# Mutating an antibody against an HTH cro/C1-type domain-containing protein

How can an antibody cover hydrophobic side chains when they lie among charges of both signs? This site on an HTH cro/C1-type domain-containing protein mixes valine, leucine, isoleucine and proline with acidic and basic residues. Burying the oily groups is generally favorable, but stripping water from a charge is costly unless it gains a partner.

Target sequence: MASLGYGYYPTHPGEVLKDELEARGISQRKFADSIGMGYSVLNEILNGRRSMTTTSALIFEAALNVPADALMRLQLKYDMQTARKNTTLADRLKKIAQTAAVL

Starting antibody Fv: VH: EVQLVESGGGLVQPGGSLKLSCAASGFTLSSYHINWVRQAPGKGLEWVARIFSKRLFYDTYYADSVKDRFTISRDDSKNTAYLQMNNLKTEDTAVYYCARLGTYKGSSFDYWGQGTLVTVSS VL: QTVVTQEPSLTVSPGGTVTLTCGSSTGAINPLIRLNWVQQKPGQAPRGLIGSTNKRDSGTPARFSGSLLGGKAALTLSGVQPEDEAEYYCLLQLAYTDVFGGGTKLTVL

Predicted complex (target, then binder):
């Protein structure tokens, strides 16, 4: 079967940063040290297990020259797309909309 | 074969407008950031503008010398990028190149078009 | 405003070795900065040689190597060929702008 994986799932901003580090040949541990970030925190961001904060995005912009605004838009889009696929949340939101319609 | 072909250059008076096109073939433009770079006669290369790929929301950035006069855009369905140039000045006279920049594993300006000449003269 | 500085011209004999440098007005160039090298032969469009300081583009001959040297980026040509006569630009990618150096004209005599 054709691979549809990349365009099928939302991109986490950590994927962009991981690619940038790899392109520059810099290990995650060395990069974490250079920006004063804990290795585990950086690794979680790069692997999509931790949200990128505004502060983190500005640190990455300063170090790597990747626009922080673009990284934060990716984080927002990732969070929204992930949340919209949550069926439990979707059911709750449907009930909220039904209640609001009769106000 | 990877190719970029610029078109739309020509002679224009100061204050005039011109729209350049950059047609890509041999690769999918949507996977790349696209840049315009210019070279005045006998001079070096000057970066003009970048438009990011869809993954980075098609965000645009400009050199200070062209900000608010030039607009970079792209139409990935036509595999083409554009540079709208307004309020042209004589110092905008140059050969204009488009160049691709990789997104993931690409990190260089590896392929460039052959350029299109823009002459701003009264 | 960032200024990128390169030697205006250099001369090398065929088979020789030459190193071109690229410095930034804002400080030392380090491994975290995206830096590219671009070649332009006389009468031709530019082409990419090296990305990310030291990653050769597809088709870049092995005699071209990129490195960092004393706070500057360096492009070293070993075993220079006559067809290497060209102008070489370094490009510093910043978050919101890219900045070319003035270019080094390499003459092969």
């Amino acid at each position: 079967m054709a691979s549809l994986g990349y365009g099928y799932y939302p991109t986490h901003p950590g994927e962009v940063l991981k690619d940038e580090l790899e392109a520059r040949g810099i290990s995650q541990r060395k990069f974490a040290d250079s920006i004063g970030m804990g290795y585990s925190v950086l690794n979680e961001i790069l692997n999509g297990r931790r949200s990128m904060t505004t502060t983190s995005a500005l640190i990455f912009e300063a170090a790597l020259n990747v626009p922080a605004d673009a990284l934060m838009r990716l984080q927002l889009k990732y969070d929204m797309q992930t949340a919209r696929k949550n069926t439990t949340l979707a059911d709750r939101l449907k009930k909220i909309a039904q209640t609001a319609a009769v106000l | 074969e990877v190719q970029l072909v610029e078109s739309g250059g020509g002679l224009v008076q100061p204050g005039g407008s011109l729209k350049l096109s950059c047609a890509a073939s041999g690769f999918t433009l949507s996977s790349y950031h696209i840049n315009w770079v210019r070279q005045a006669p006998g001079k070096g290369l000057e970066w003009v503008a970048r438009i990011f790929s869809k993954r980075l929301f098609y965000d645009t950035y400009y050199a200070d010398s062209v900000k608010d006069r030039f607009t970079i855009s792209r139409d990935d369905s036509k595999n083409t990028a554009y540079l709208q140039m307004n309020n042209l000045k004589t110092e905008d006279t140059a050969v204009y190149y488009c160049a691709r920049l990789g997104t993931y594993k690409g990190s260089s300006f590896d392929y460039w078009g052959q350029g299109t000449l823009v002459t701003v003269s009264s | 405003q960032t200024v990128v500085t390169q030697e205006p011209s250099l001369t090398v004999s065929p088979g020789g070795t030459v190193t071109l440098t690229c410095g930034s007005s804002t400080g030392a160039i380090n491994p975290l900065i995206r830096l590219n090298w671009v070649q332009q032969k006389p009468g031709q469009a530019p082409r990419g040689l090296i990305g990310s300081t030291n990653k050769r583009d597809s088709g870049t001959p092995a005699r071209f190597s990129g490195s960092l040297l004393g706070g500057k980026a360096a492009l070293t040509l070993s075993g220079v060929q006559p067809e290497d006569e060209a102008e070489y630009y370094c490009l510093l990618q910043l978050a919101y702008t890219d900045v070319f150096g003035g270019g080094t004209k390499l003459t092969v005599l």

All structures and binding outcomes here are computed, and none has been checked by experiment. Numbering runs sequentially along each chain shown. Antibody residues are marked HC (heavy chain) or LC (light chain), and unmarked residues belong to the target. Each mutant is made from, and compared with, the parent: the best design so far.

## HC Tyr104Asp + LC Leu32Val

Before this pair goes on the order sheet, does it hurt binding?

Prediction: No, it is essentially neutral, and the parent stays. In CDR-H3, HC Asp104 loses the tyrosine's packing against target Asp19. In CDR-L1, the shorter LC Val32 keeps the backbone hydrogen bond to Arg24 and the contacts with Ile26 and Ala63, but no longer reaches Phe31 or Leu64. A new contact between HC Leu56 and Val16 may offset these losses.

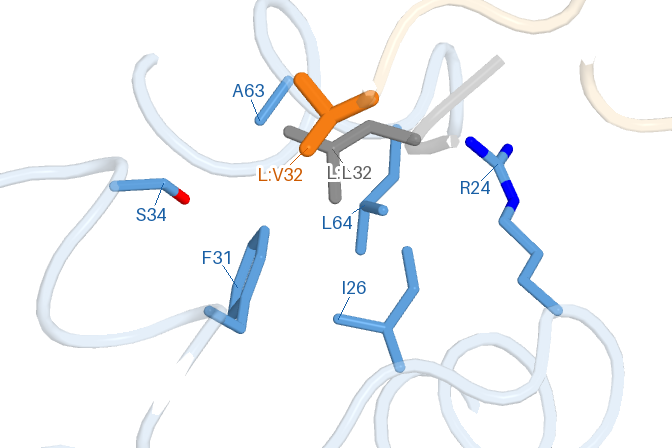
LC Leu32Val near target Arg24, Ile26, Phe31 and Ala63, with the old side chain gray, the new one orange and target residues blue. Here and below, any dashes link polar atoms that lie close in one sampled model; the text follows the consensus of the predictions, so the two can differ.

## LC Pro31Asp

Can the LC Pro31Asp mutant out-bind the parent?

Prediction: Yes, it can, and it becomes the parent. The CDR-L1 proline only grazes target Ile26, whereas the aspartate forms a salt bridge with Lys30. The pose shifts, bringing HC Leu56 against Val16 and Val66, and HC Asp59 against Pro67. The gain could reflect removal of the rigid proline as much as the added charge.

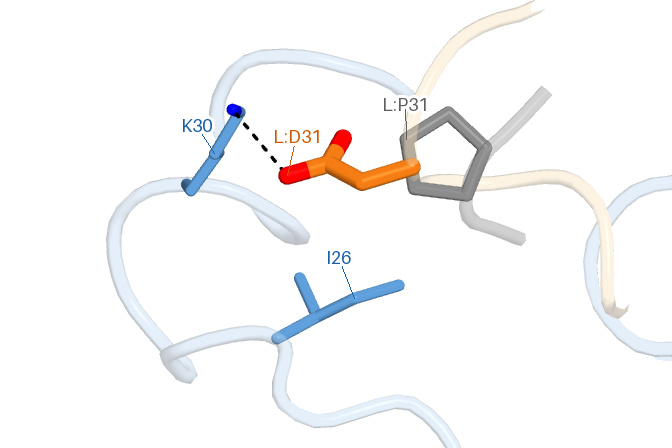
LC Pro31Asp with target Ile26 and Lys30.

## LC Ser52Glu

If you try LC Ser52Glu, what do you anticipate for binding?

Prediction: A decline. The CDR-L2 serine hydrogen-bonds to the backbone of target Ala23. Glutamate still rests against Arg24 but loses that bond, suggesting that a small hydroxyl fits better here. Several HC contacts also rearrange.

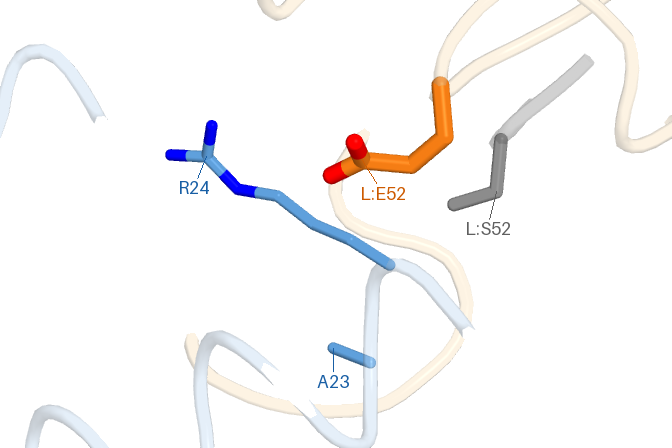
LC Ser52Glu with target Ala23 and Arg24.

## HC Phe57Lys + LC Tyr96Leu

Does this pair of mutations hurt binding?

Prediction: Yes, binding suffers. HC Phe57 in CDR-H2 lies against target Ala70, Arg73 and Leu74, while LC Tyr96 in CDR-L3 contacts Glu61 and Asn65. The mutant docks differently, with HC Lys57 paired to Glu15 and LC Leu96 against Val16, Ala70, Leu71 and Leu74. One or both rings probably help hold the parent's pose.

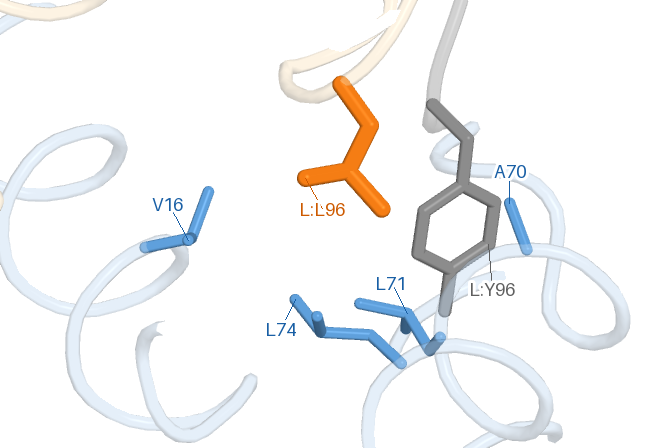
LC Tyr96Leu with target Val16, Ala70, Leu71 and Leu74, the old binder overlaid on the new pose.

## HC Asp59Lys + LC Asp31Met

Can this double mutant bind more tightly than the parent?

Prediction: No, it ties, and the parent stays. In CDR-H2, HC Asp59 forms a salt bridge with target Arg73 and a hydrogen bond to the Ala70 backbone. Lysine pairs with Asp69 instead, so this patch appears to offer a partner for either charge. LC Met31 gives up the Lys30 bridge, which suggests that bridge is dispensable.

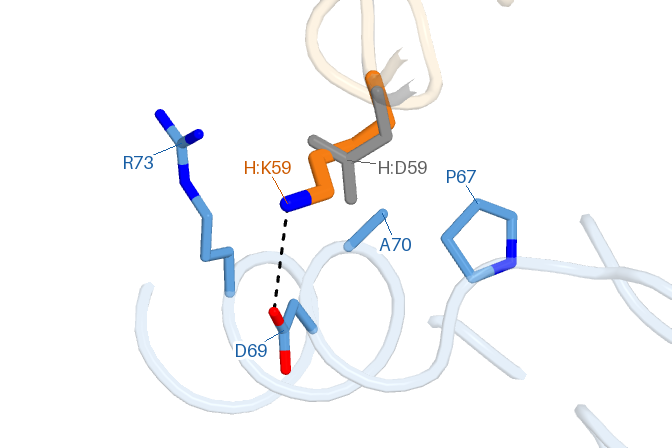
HC Asp59Lys with target Pro67, Asp69, Ala70 and Arg73.

## HC Asp59Glu + LC Arg34Ile

What would you expect these mutations to do to binding?

Prediction: Essentially nothing, so neither is kept. HC Glu59 preserves the bridge to target Arg73, although it sits near the like charge of Asp69. In CDR-L1, LC Ile34 loses the arginine's bridge to Glu20 but still touches Arg24. Removing a positive charge beside Arg24 may compensate.

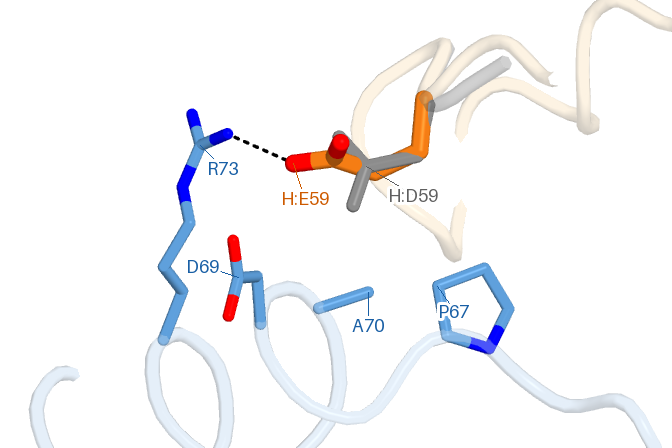
HC Asp59Glu with target Pro67, Asp69, Ala70 and Arg73.

## HC Leu56Asp + LC Leu32Ile

Before this mutant is ordered, should you expect any harm to binding?

Prediction: Yes, binding suffers badly. In the parent, HC Leu56 in CDR-H2 nestles against target Val16, Val66 and Ala70, and LC Leu32 against Ile26, Phe31 and Ser34. The mutant cannot be placed reliably, so its contacts are unknown. A carboxylate on a hydrophobic patch is a plausible cost, but isoleucine's different branching may also matter.

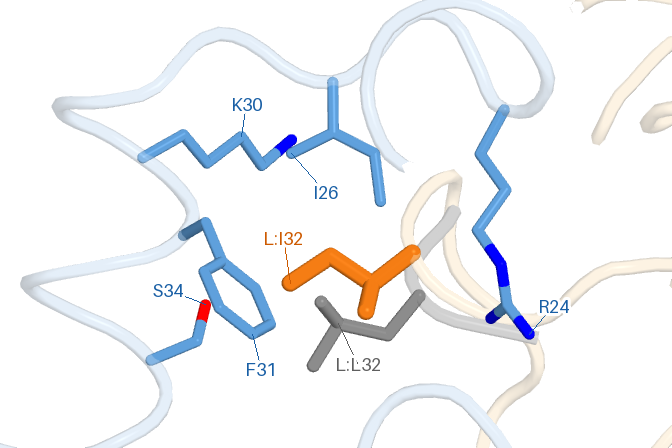
LC Leu32Ile with target Arg24, Ile26, Phe31 and Ser34, the mutant overlaid on the parent's pose.

## HC Arg55Ser + LC Ile33Met

Can this mutant out-bind the parent?

Prediction: No, it falls short. HC Arg55 in CDR-H2 leans on target Val16 and forms a salt bridge with Asp19. Serine does neither, and neighboring HC Leu56 and HC Phe57 lose some contacts. LC residue 33 in CDR-L1 only brushes the target in either form, so the missing arginine is the likelier cause, though it is not tested alone.

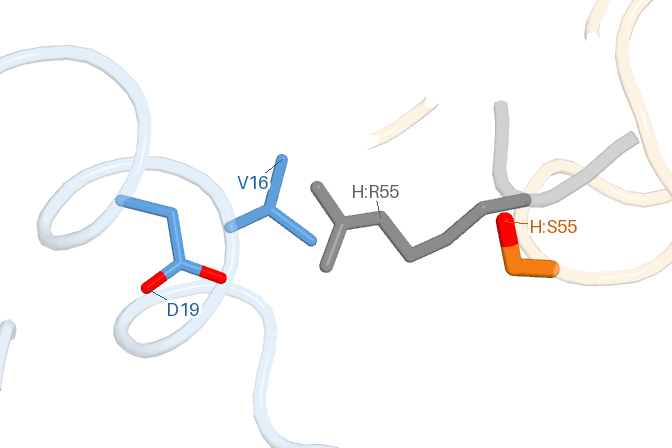
HC Arg55Ser with target Val16 and Asp19.

## HC Arg55Ser + LC Tyr96Ser

If you introduce both serines, how does binding respond?

Prediction: With a steep decline. The mutations remove the arginine that engages target Val16 and Asp19 and the ring that lies against Glu61. No trustworthy pose emerges, so it is only an inference that serines are too short to sustain those contacts.

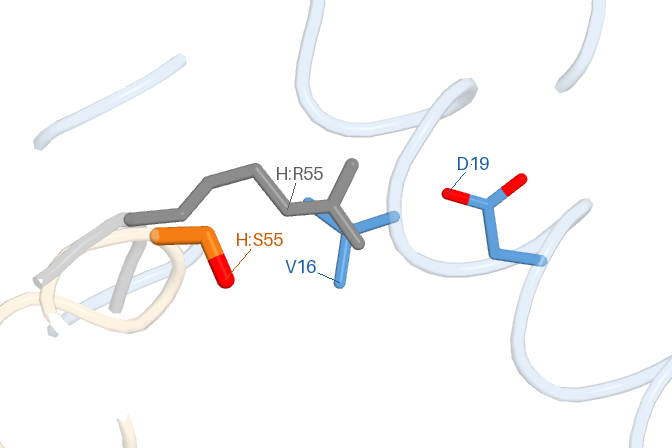
HC Arg55Ser with target Val16 and Asp19, the mutant overlaid on the parent's pose.

## HC Phe57Lys + LC Leu32Ile

Does this combination cost any binding?

Prediction: Yes, a great deal. The parent's HC Phe57 covers target Ala70, Arg73 and Leu74, and its LC Leu32 meets Ile26 and Phe31. The mutant's placement is too uncertain to read contacts from. Both patches may be disturbed, but neither mutation is isolated.

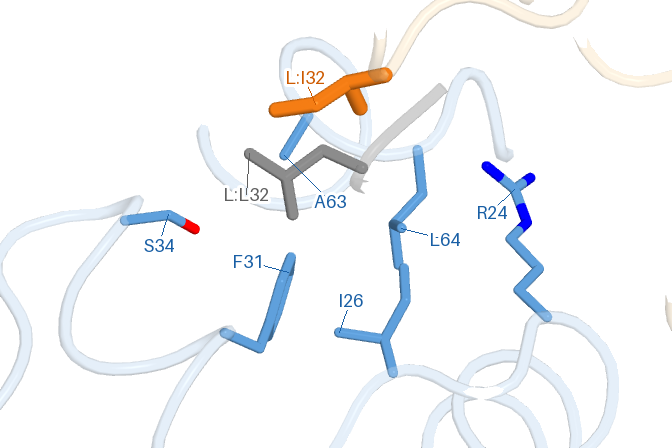
LC Leu32Ile with target Ile26, Phe31, Ala63 and Leu64.

## HC Phe57Trp

Can HC Phe57Trp beat the parent?

Prediction: No, it ties and is not kept. The larger ring leaves target Ala70, Arg73 and Leu74 for Lys77 as the pose shifts. HC Leu56 and HC Asp59 lose some packing, while HC Arg55 and HC Tyr61 gain hydrogen bonds, perhaps an even trade.

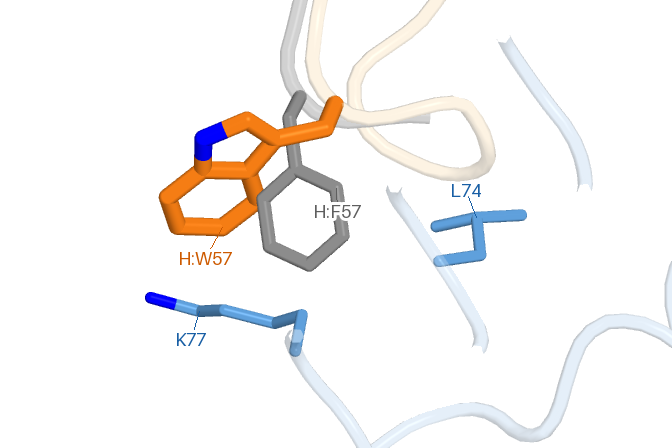
HC Phe57Trp with target Leu74 and Lys77, the old binder overlaid on the new pose.

## HC Ser31Asp + HC Leu101Ile

What binding outcome do you anticipate from this pair?

Prediction: An improvement, and both mutations join LC Pro31Asp in the new parent. Neither HC residue 31 in CDR-H1 nor HC residue 101 in CDR-H3 touches the target consistently, before or after. The contacts do not explain the gain.

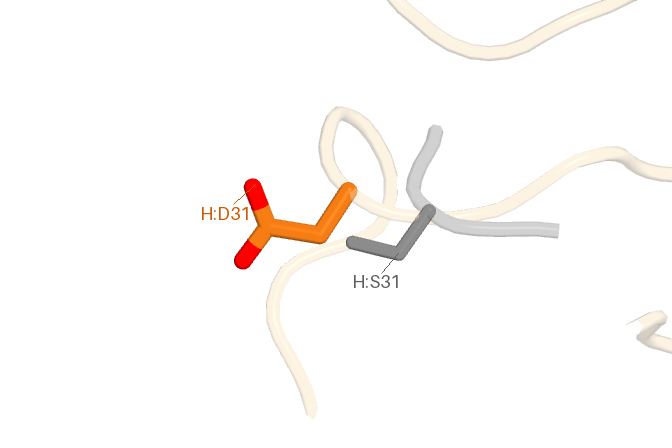
HC Ser31Asp, with no target residue near enough to draw.

## LC Asp31Pro + LC Tyr96Arg

Before this pair goes on order, does it weaken binding?

Prediction: Yes, it does. Restoring proline at LC 31 trades the bridge to target Lys30 for a faint touch on Ile26. LC Arg96 forms salt bridges with Glu61 and Asp69, replacing the tyrosine's hydrogen bond to Glu61 and its packing against Glu61 and Pro67. The new bridges apparently cannot make up for the lost ring, the returning proline, or both.

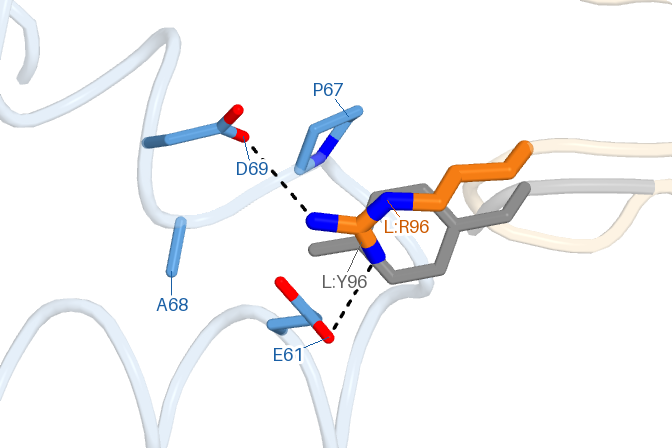
LC Tyr96Arg with target Glu61, Pro67, Ala68 and Asp69.

## HC Arg55Tyr

Can the HC Arg55Tyr mutant out-bind the parent?

Prediction: No, it falls short. Arginine lies along target Thr11 and Val16 and pairs with Asp19, whereas tyrosine rests on Tyr9. The pose shifts, and HC Leu56 also leaves Val16. Taken with the serine mutants, this suggests that the position needs both reach and positive charge.

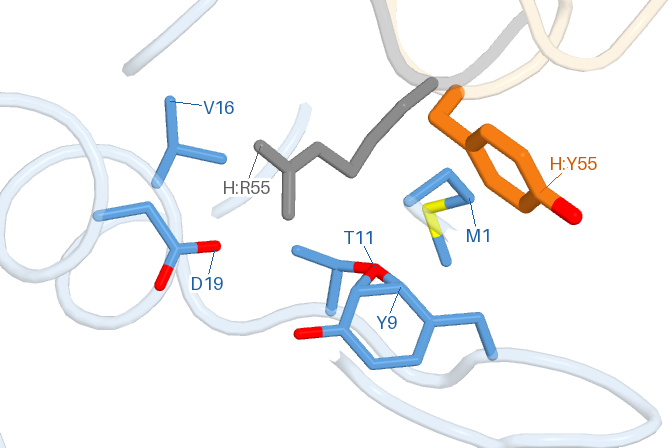
HC Arg55Tyr with target Tyr9, Thr11, Val16 and Asp19.

## LC Asp31Gly + LC Thr97Ser

If you try these two mutations, what happens to binding?

Prediction: It improves greatly, and the mutant becomes the parent. LC Gly31 loses the bridge to target Lys30 and only skims Ile26. LC residue 97 in CDR-L3 makes no lasting contact as threonine or serine. The contacts leave the gain unexplained; either smaller residue might let its loop settle more comfortably.

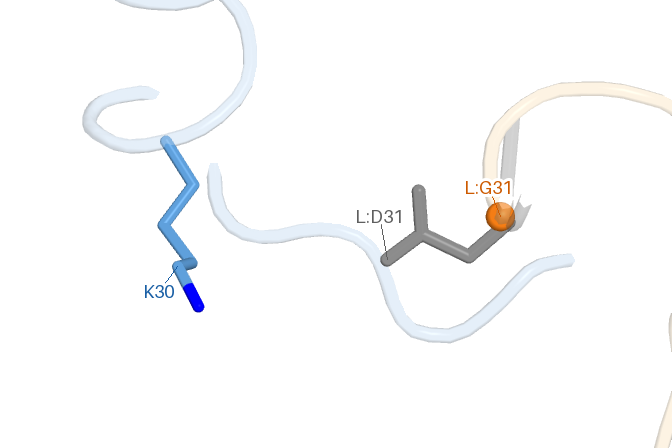
LC Asp31Gly with target Lys30.

## The resulting design and what the target favors

The best design overall carries HC Ser31Asp + HC Leu101Ile + LC Pro31Gly + LC Thr97Ser. It is predicted to bind far better than the start, and its interface is modeled with confidence.

Final sequence: VH: EVQLVESGGGLVQPGGSLKLSCAASGFTLSDYHINWVRQAPGKGLEWVARIFSKRLFYDTYYADSVKDRFTISRDDSKNTAYLQMNNLKTEDTAVYYCARIGTYKGSSFDYWGQGTLVTVSS VL: QTVVTQEPSLTVSPGGTVTLTCGSSTGAINGLIRLNWVQQKPGQAPRGLIGSTNKRDSGTPARFSGSLLGGKAALTLSGVQPEDEAEYYCLLQLAYSDVFGGGTKLTVL

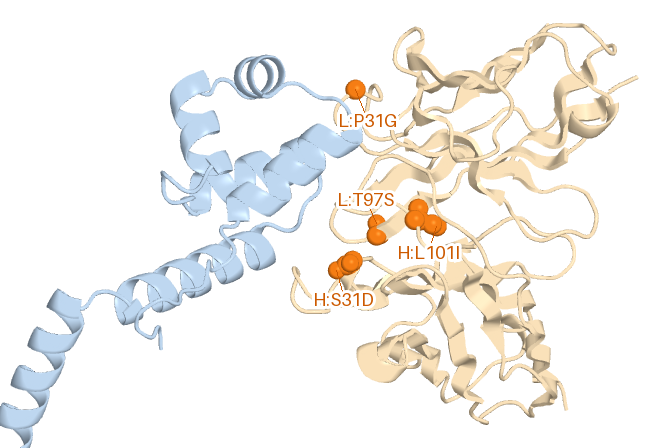
The final complex, with the target pale blue, the binder pale orange and side chains that differ from the start as orange spheres.

In CDR-H2, the predictions favor a long, positive side chain at HC 55 for target Val16 and Asp19, a hydrophobic one at HC 56 for Val16, and an aromatic ring at HC 57 near Arg73 and Leu74. HC Asp59 pairs with Arg73, though that position appears to tolerate either charge.

On the light chain, they favor leucine at LC 32 against Ile26, Phe31 and Ala63, a small serine at LC 52 beside Arg24, and tyrosine at LC 96 against Glu61 and Pro67. LC Ala95 adds a backbone hydrogen bond to Asn65, and LC Arg34 a seemingly replaceable bridge to Glu20. Glycine or aspartate at LC 31 is preferred to proline.

The predictions argue against glutamate at LC 52 and tyrosine at HC 55. On the weaker evidence of paired mutations, they also discourage serine at HC 55, aspartate at HC 56, lysine at HC 57, isoleucine at LC 32 and giving up the ring at LC 96, even for extra salt bridges.